# A nanobody against an Enterococcus DUF2187 domain-containing protein

A phenylalanine, next in sequence to a histidine, offers an aromatic landmark on this DUF2187 domain-containing protein from Enterococcus. The starting nanobody gathers several CDR3 side chains around it, while its framework covers a neighbouring stretch of isoleucines and glycine.

Target sequence, possibly one domain of the protein: MEVNDIVIVSDEFKTTNGYLIGHIGRVTSIKKEKDNPITVTFFHTDDIEIFHESELTILKMGESNGGN

Starting nanobody: EVQLLESGGGEVQPGGSLRLSCAASGFTFSNYIMSWYRQAPGKQREWVSVITTDGKTHYAESVKGRFTISRDNAKNTLYLQMSSLRAEDTAVYYCTSLWINEEDPTRYSVYWGQGTLVTVKP

Predicted complex (target, then binder):
Amino acid sequence: MEVNDIVIVSDEFKTTNGYLIGHIGRVTSIKKEKDNPITVTFFHTDDIEIFHESELTILKMGESNGGN
Amino acid sequence: EVQLLESGGGEVQPGGSLRLSCAASGFTFSNYIMSWYRQAPGKQREWVSVITTDGKTHYAESVKGRFTISRDNAKNTLYLQMSSLRAEDTAVYYCTSLWINEEDPTRYSVYWGQGTLVTVKP
């Protein structure tokens, strides 16, 4: 899983953010030292929440954008 | 101007089937991720299904095996085939579209339809 991947919050596994199931967002940060390392910013609300990768399904892999 | 117009809702008996349509205009349909959501009276809106630009599909567990999402890019139309309908499927069903700029994913657009009512009679 990479920054800029487009993800949906999955309901296949238990998630602490159940109200976000089916919401689509962009991976905006990955902090590998954290228990929930994946930061997602959601398109329709601009909400920001953290996840474990098991809570997310990749819909579209991000392309490198040269900004890093 | 972008428009999403749902149709195909109505009353159906338990175990019945309906096909919902969402006619899209004002954008390049094939570039959009398309989804269905629903909202039952007194409840929060919930996700039903999504279909990607390359045709991959995902479903909420409550509808998996009963509902099928599809798209016809030549007709700019999203579909939801619903089968084995239950009382808990009664809701207003909403079509939504999401476009994300490939070169700058901070640039995006989200659109919602007005909804079509599905009633599963007891």

All structures and binding outcomes here come from computation, and none has been measured. Numbering runs sequentially along each chain, without an antibody scheme, and residues belong to the nanobody unless assigned to the target. Each variant is built on and compared with the working design, the best one so far.

## CDR3 and the surface around target Phe43

Y59F/Y108N is predicted to be harmless. In CDR3, Tyr108 lies against target Phe43 and hydrogen-bonds to its backbone and to target Asp46. Asn108 keeps only the packing, which suggests those bonds are dispensable. Position 59 in CDR2 grazes target Asp11 with either ring. With nothing gained, the starting nanobody remains the working design.

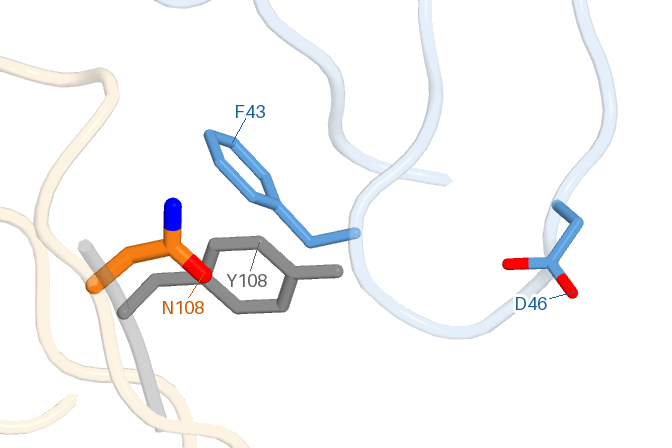
Y108N beside target Phe43 and Asp46, with the old side chain in gray, the new one in orange and target residues in blue. Only one of the repeated predictions is pictured each time, with dashes for its possible hydrogen bonds; the description keeps to bonds found in a majority of the models.

With I100F/Y108G, the modelled interaction stays about level. Ile100 in CDR3 rests on target Ile6 and Phe43, whereas Phe100 meets target Ile6 and Lys60. Gly108 gives up nearly all of the tyrosine's contact. Gains elsewhere may compensate: Ile33 and Val50 reach target Leu59, and the Pro105 backbone bonds to target Arg26. Neither substitution is kept.

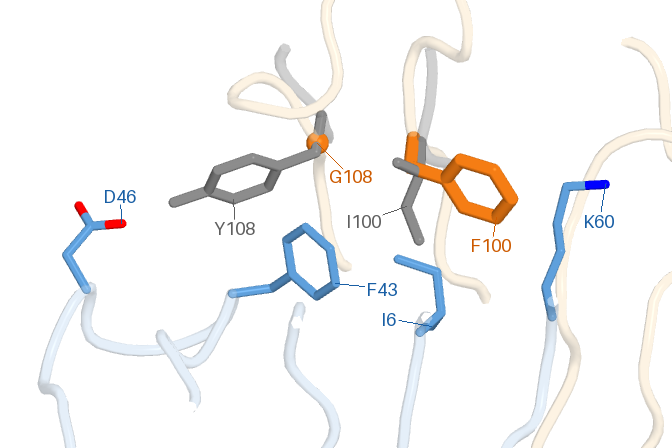
I100F/Y108G among target Ile6, Phe43, Asp46 and Lys60.

Y59H/P105W makes no appreciable difference to the prediction and is set aside. Trp105 in CDR3 covers target Asn4 and Arg26 as proline does, so there seems to be room for bulk but little reward. His59 loses the faint touch on target Asp11, while Val50 picks up target Leu59 and His58 picks up target Thr57.

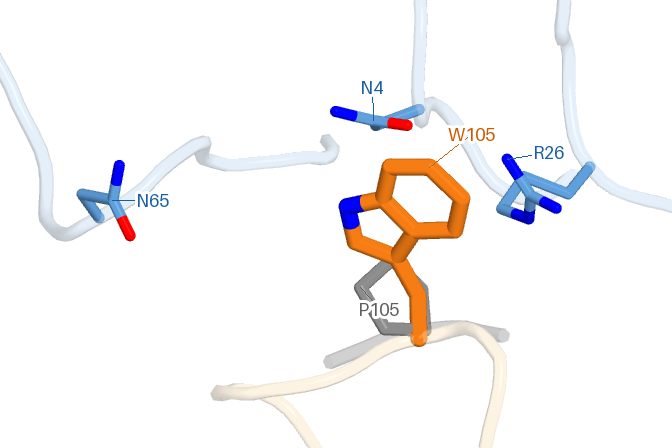
P105W with target Asn4, Arg26 and Asn65.

## The loops facing the target's C-terminal segment

N31S/E103A is also predicted to be harmless, and the working design stands. Neither Asn31 in CDR1 nor Glu103 in CDR3 has a stable partner in this pose, which probably explains the tolerance. Ser31 stays free, and Ala103 only brushes target Gly66.

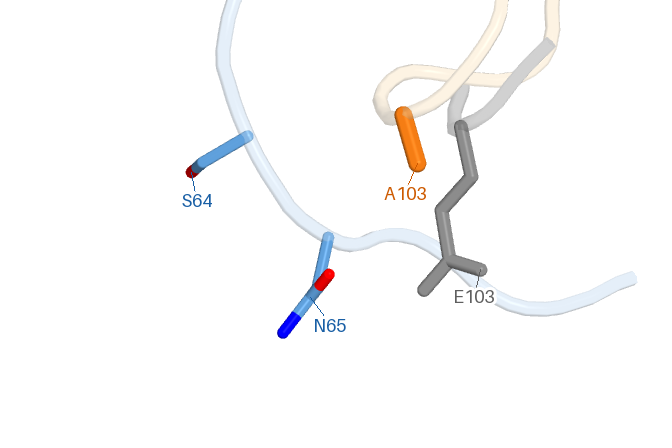
E103A near target Ser64 and Asn65.

H58I/E102K strengthens the modelled interaction and becomes the working design. In CDR2, His58 skims target Thr57 and Leu59, but Ile58 makes a hydrophobic contact with target Ile8. In CDR3, Glu102's salt bridge to target Lys60 disappears, and Lys102 instead lies along target Glu63 and bonds to its backbone.

The pose shifts as well. Framework Tyr37 meets target His23, and both Asn31 and CDR3's Trp99 hydrogen-bond to the backbone of target Gly67. Glycine leaves its backbone accessible, and this new hold on the target's tail plausibly outweighs the salt bridge, though neither substitution can be credited alone.

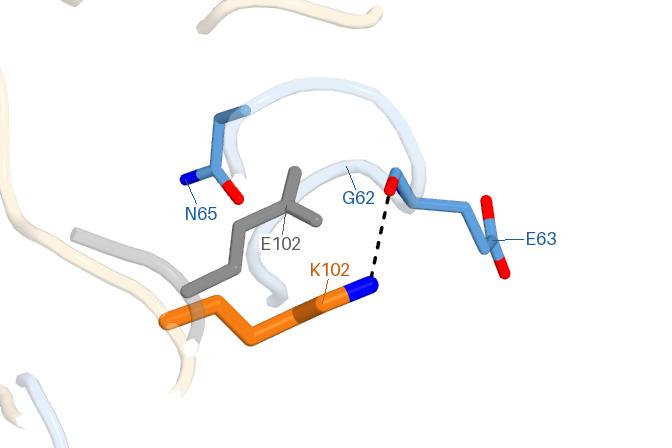
E102K near target Gly62, Glu63 and Asn65, with the old binder laid onto the new pose.

Under I33F/K102E, the modelled interaction gets weaker, so the pair is dropped. Ile33 in CDR1 touches target Ile24 and Met61, while the larger Phe33 goes to target Leu59. Glu102 loses target Glu63 without recovering its salt bridge. The pose moves, and although hydrogen bonds to target Asp11 and Asp46 return, Asn31 and Trp99 release target Gly67. That release is a likely reason for the decline.

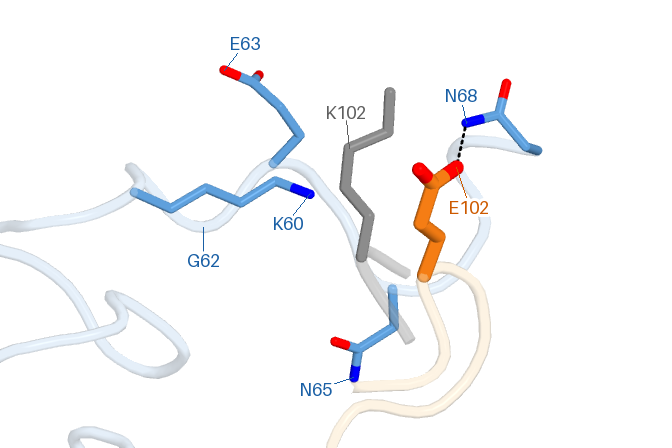
K102E with target Lys60, Gly62, Glu63, Asn65 and Asn68.

## The hydrophobic face and the adjoining tail

I58F/Y108E is predicted to be harmful and is not adopted. Phe58 trades the isoleucine's contact with target Ile8 for target Thr57 and Leu59, and framework Trp47 takes up the vacated partner. Glu108 still leans on target Phe43, but Leu98 loses target His44 and Trp99 loses target Gly67. Since asparagine and glycine are tolerated at 108, any cost there may come from placing a negative charge near target Asp46. The ring at 58 could equally be responsible.

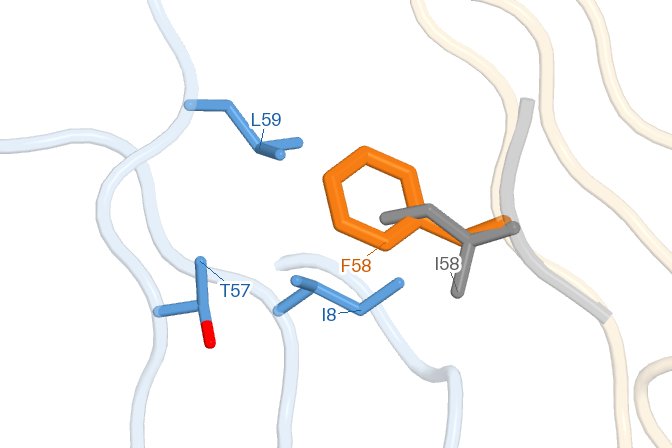
I58F among target Ile8, Thr57 and Leu59.

S35E/T52V is predicted to be helpful, and both substitutions join the working design. Neither old side chain holds the target steadily. The longer Glu35 in CDR1 reaches target Ile24, presumably through its methylene groups, and Val52 in CDR2 edges up to target Leu59 and Lys60. Some of the benefit may be indirect, as hydrogen bonds appear from Thr28 to the backbone of target Asn68, from the Glu61 backbone to target Asp11, and from Tyr108 to target Asp46.

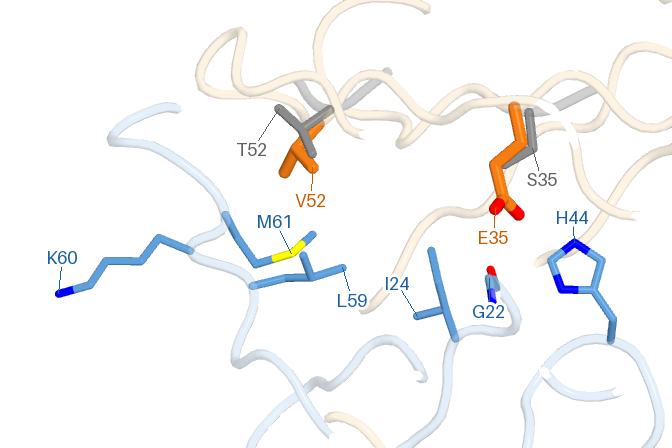
S35E/T52V with target Ile24, His44, Leu59, Lys60 and their neighbours.

W99Y/K102L makes the modelled interaction much weaker and is discarded. In the working design, Trp99 bonds to the backbone of target Gly66 and Gly67 and lies against target Gly67 and Asn68. Tyr99, though aromatic, holds none of them. Leu102 retains contact with target Met61, but its side chain cannot replace lysine's bonds to the backbone of target Gly62 and Ser64. Thr28 and Asn31 also let go of the tail, suggesting that these contacts depend on one another.

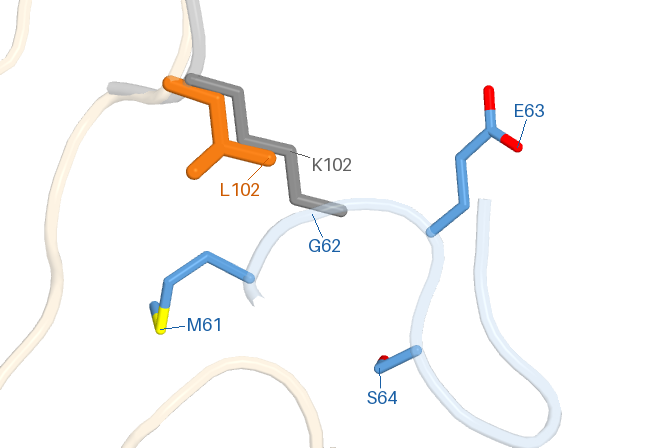
K102L alongside target Met61, Gly62, Glu63 and Ser64.

For D54T/L98M, the modelled interaction gets weaker, and the working design is unchanged. Met98 in CDR3 covers target Ile24, Phe43 and His44 just as leucine does, and position 54 in CDR2 stays at the fringe near target Lys60 and Gly62. Tyr37 gains target His44, while Thr28 loses its bond to target Asn68. These small differences do not clearly explain the result.

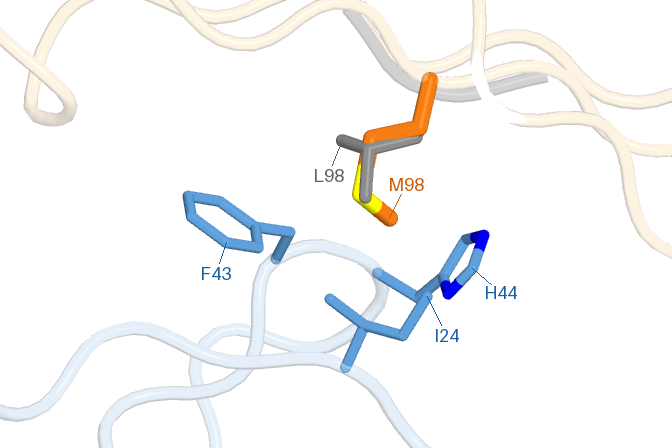
L98M against target Ile24, Phe43 and His44.

## CDR1 and CDR3, from target Phe43 to Asn68

With Y32H/S109E, the modelled interaction gets stronger, and the pair is carried forward. His32 in CDR1 preserves the tyrosine's hydrogen bond to target Asn68. Glu109 in CDR3 gives up the serine's bond to that same residue, and Tyr111 forms one instead. The new arrangement may suit the terminal asparagine better, but the contacts alone do not show why.

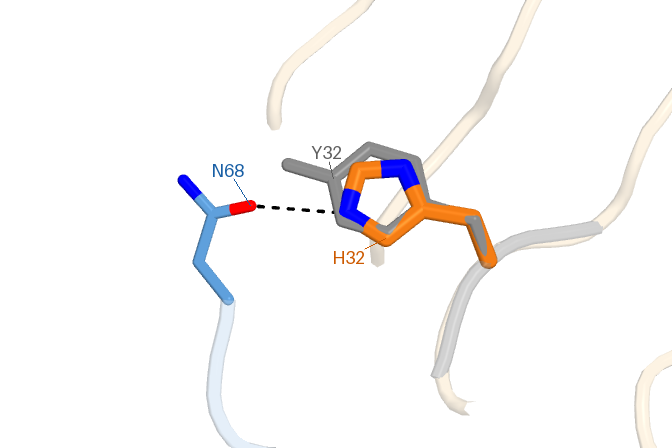
Y32H beside target Asn68.

F27N/T28N is predicted to be harmful and is left behind. In CDR1, Phe27 lightly touches target Asn68 and Thr28 bonds to its backbone, whereas neither new asparagine finds a partner. Asn31 and His32 lose their tail contacts too. Position 27 often supports the fold of CDR1, so a change in loop shape may contribute.

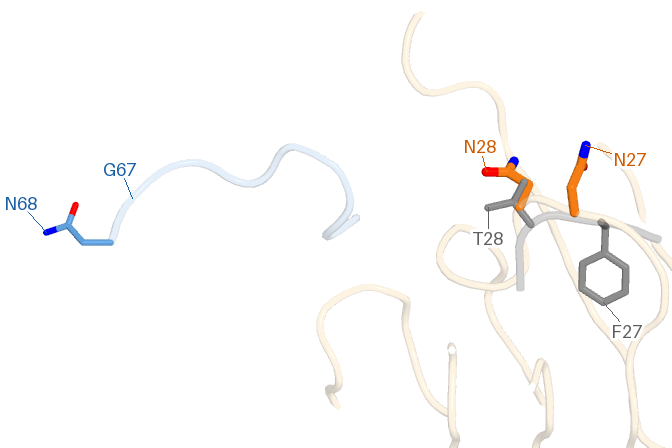
F27N/T28N near target Gly67 and Asn68.

W99T/I100W sharply weakens the modelled interaction and is rejected. Trp100 keeps target Ile6 but exchanges target Phe43 for target Leu59 and Met61. The small Thr99 merely grazes target Met61, and the tail bonds from positions 28, 31, 32 and 99 vanish. Both replacements of Trp99 thus accompany release of the tail, which points to a need for the large indole, although neither is tested alone.

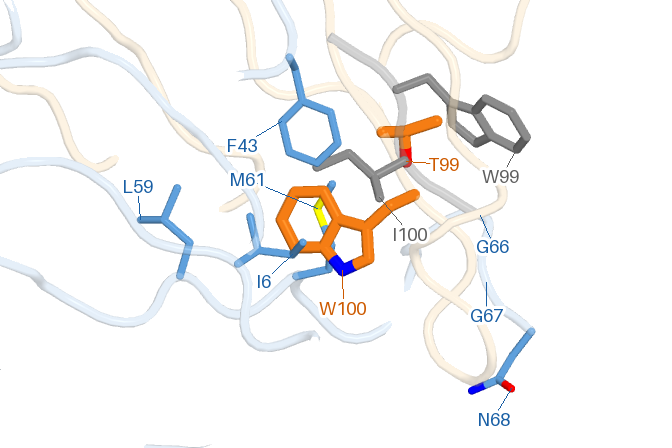
W99T/I100W with target Ile6, Phe43, Leu59, Met61 and Gly66 through Asn68.

N31S/D54S is predicted to be very harmful, so it is not kept. Asn31 rests on target Gly66 and bonds to the backbone of target Gly67, and the shorter serine does neither. Thr28, His32 and Trp99 also lose bonds to the tail. Ser54 forfeits only glancing contacts with target Lys60 and Gly62, making position 31 the likelier cause. The contrast with N31S/E103A suggests that a position can be permissive in one pose and important in another.

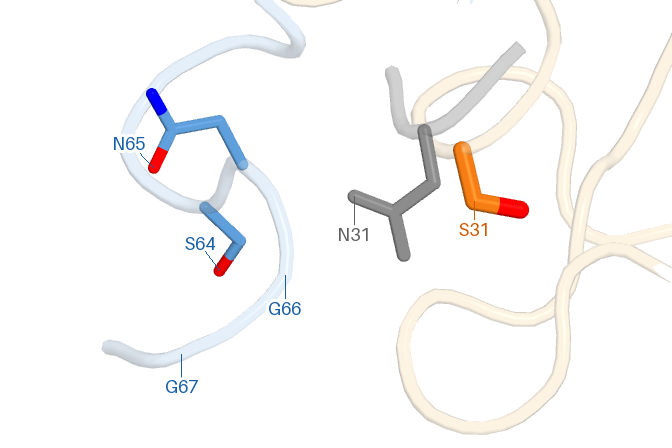
N31S beside target Ser64, Asn65, Gly66 and Gly67.

N31H/L98D leaves the modelled interaction far weaker and is abandoned. The nanobody cannot be placed reliably, so there are no new contacts to interpret. Aspartate would put a charge where Leu98 covers target Ile24, Phe43 and His44, probably at a high cost in lost hydration. Histidine may also fit poorly where Asn31 meets target Gly66 and Gly67.

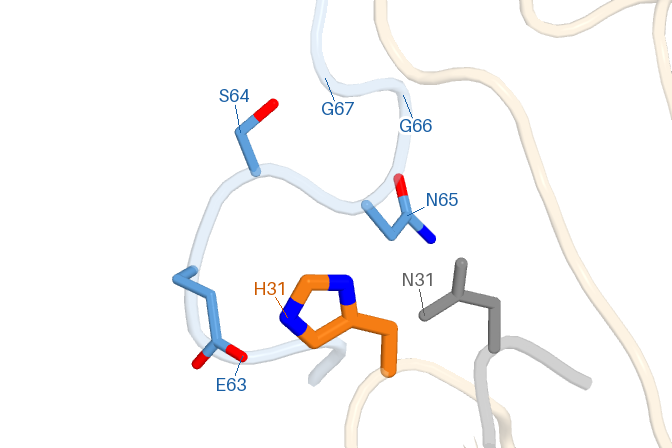
N31H with target Glu63 through Gly67.

T28H/I100N is predicted to be strongly harmful, and the working design stays. Polar Asn100 abandons the isoleucine's contacts with target Ile6 and Phe43. His28 loses the bond to target Asn68 and only skims target Gly66. In the shifted pose, Glu35 and Tyr37 gain target His44 and Trp47 gains target His23, but Asn31 and His32 come off the tail. Losing hydrophobic packing and tail bonds together could account for the size of the drop.

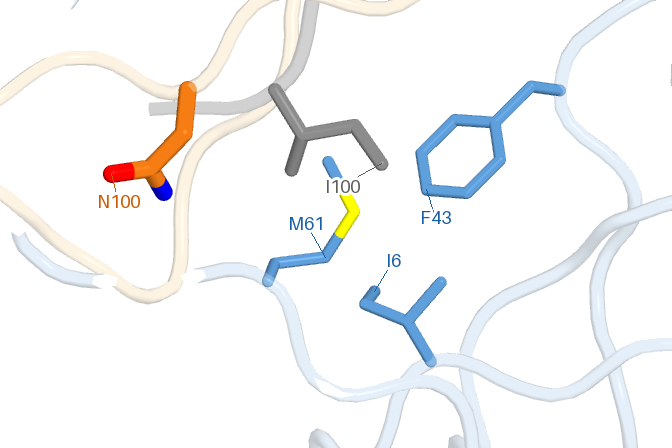
I100N near target Ile6, Phe43 and Met61.

## The whole interface

The best design overall carries Y32H/S35E/T52V/H58I/E102K/S109E. Its modelled interaction is much stronger than that of the starting nanobody, and its interface is predicted with moderate confidence.

Final nanobody: EVQLLESGGGEVQPGGSLRLSCAASGFTFSNHIMEWYRQAPGKQREWVSVIVTDGKTIYAESVKGRFTISRDNAKNTLYLQMSSLRAEDTAVYYCTSLWINKEDPTRYEVYWGQGTLVTVKP

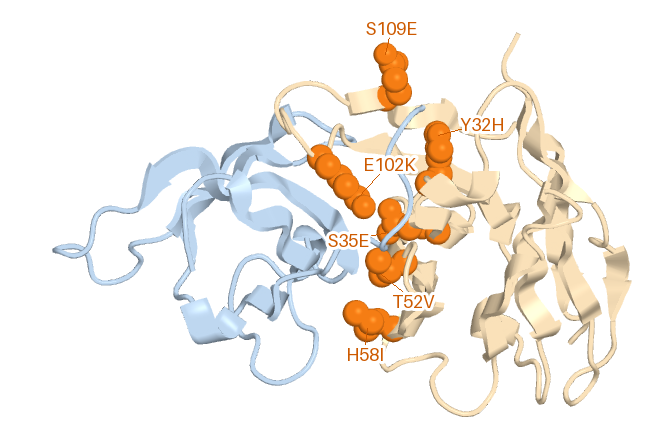
The final complex, with the target in pale blue, the nanobody in pale orange and side chains that differ from the start as orange spheres.

The predictions favor a binder that covers the target's hydrophobic face while holding its C-terminal tail. On the face, they favor nonpolar side chains: Leu98 on target Ile24, Phe43 and His44, Ile100 on target Ile6 and Phe43, and Ile58 with Trp47 on target Ile8. Glu35 and Val52, favored as a pair, extend the packing at target Ile24 and Leu59. In the starting pose, 105 tolerates tryptophan, 108 smaller neutral residues, and 100 phenylalanine.

Along the tail, the predictions favor hydrogen-bonding side chains. Thr28, Asn31, Trp99 and Lys102 engage its backbone, while His32 and Tyr111 bond to target Asn68. This part deserves caution, because a glycine-rich end may be mobile or behave differently in a longer protein.

Although all the evidence comes from paired substitutions, the predictions argue against polar or charged residues at 98 and 100, smaller side chains at 99, and giving up the lysine at 102. Once the tail is engaged, they also favor leaving Phe27, Thr28 and Asn31 undisturbed, since the contacts with the tail tend to be lost together.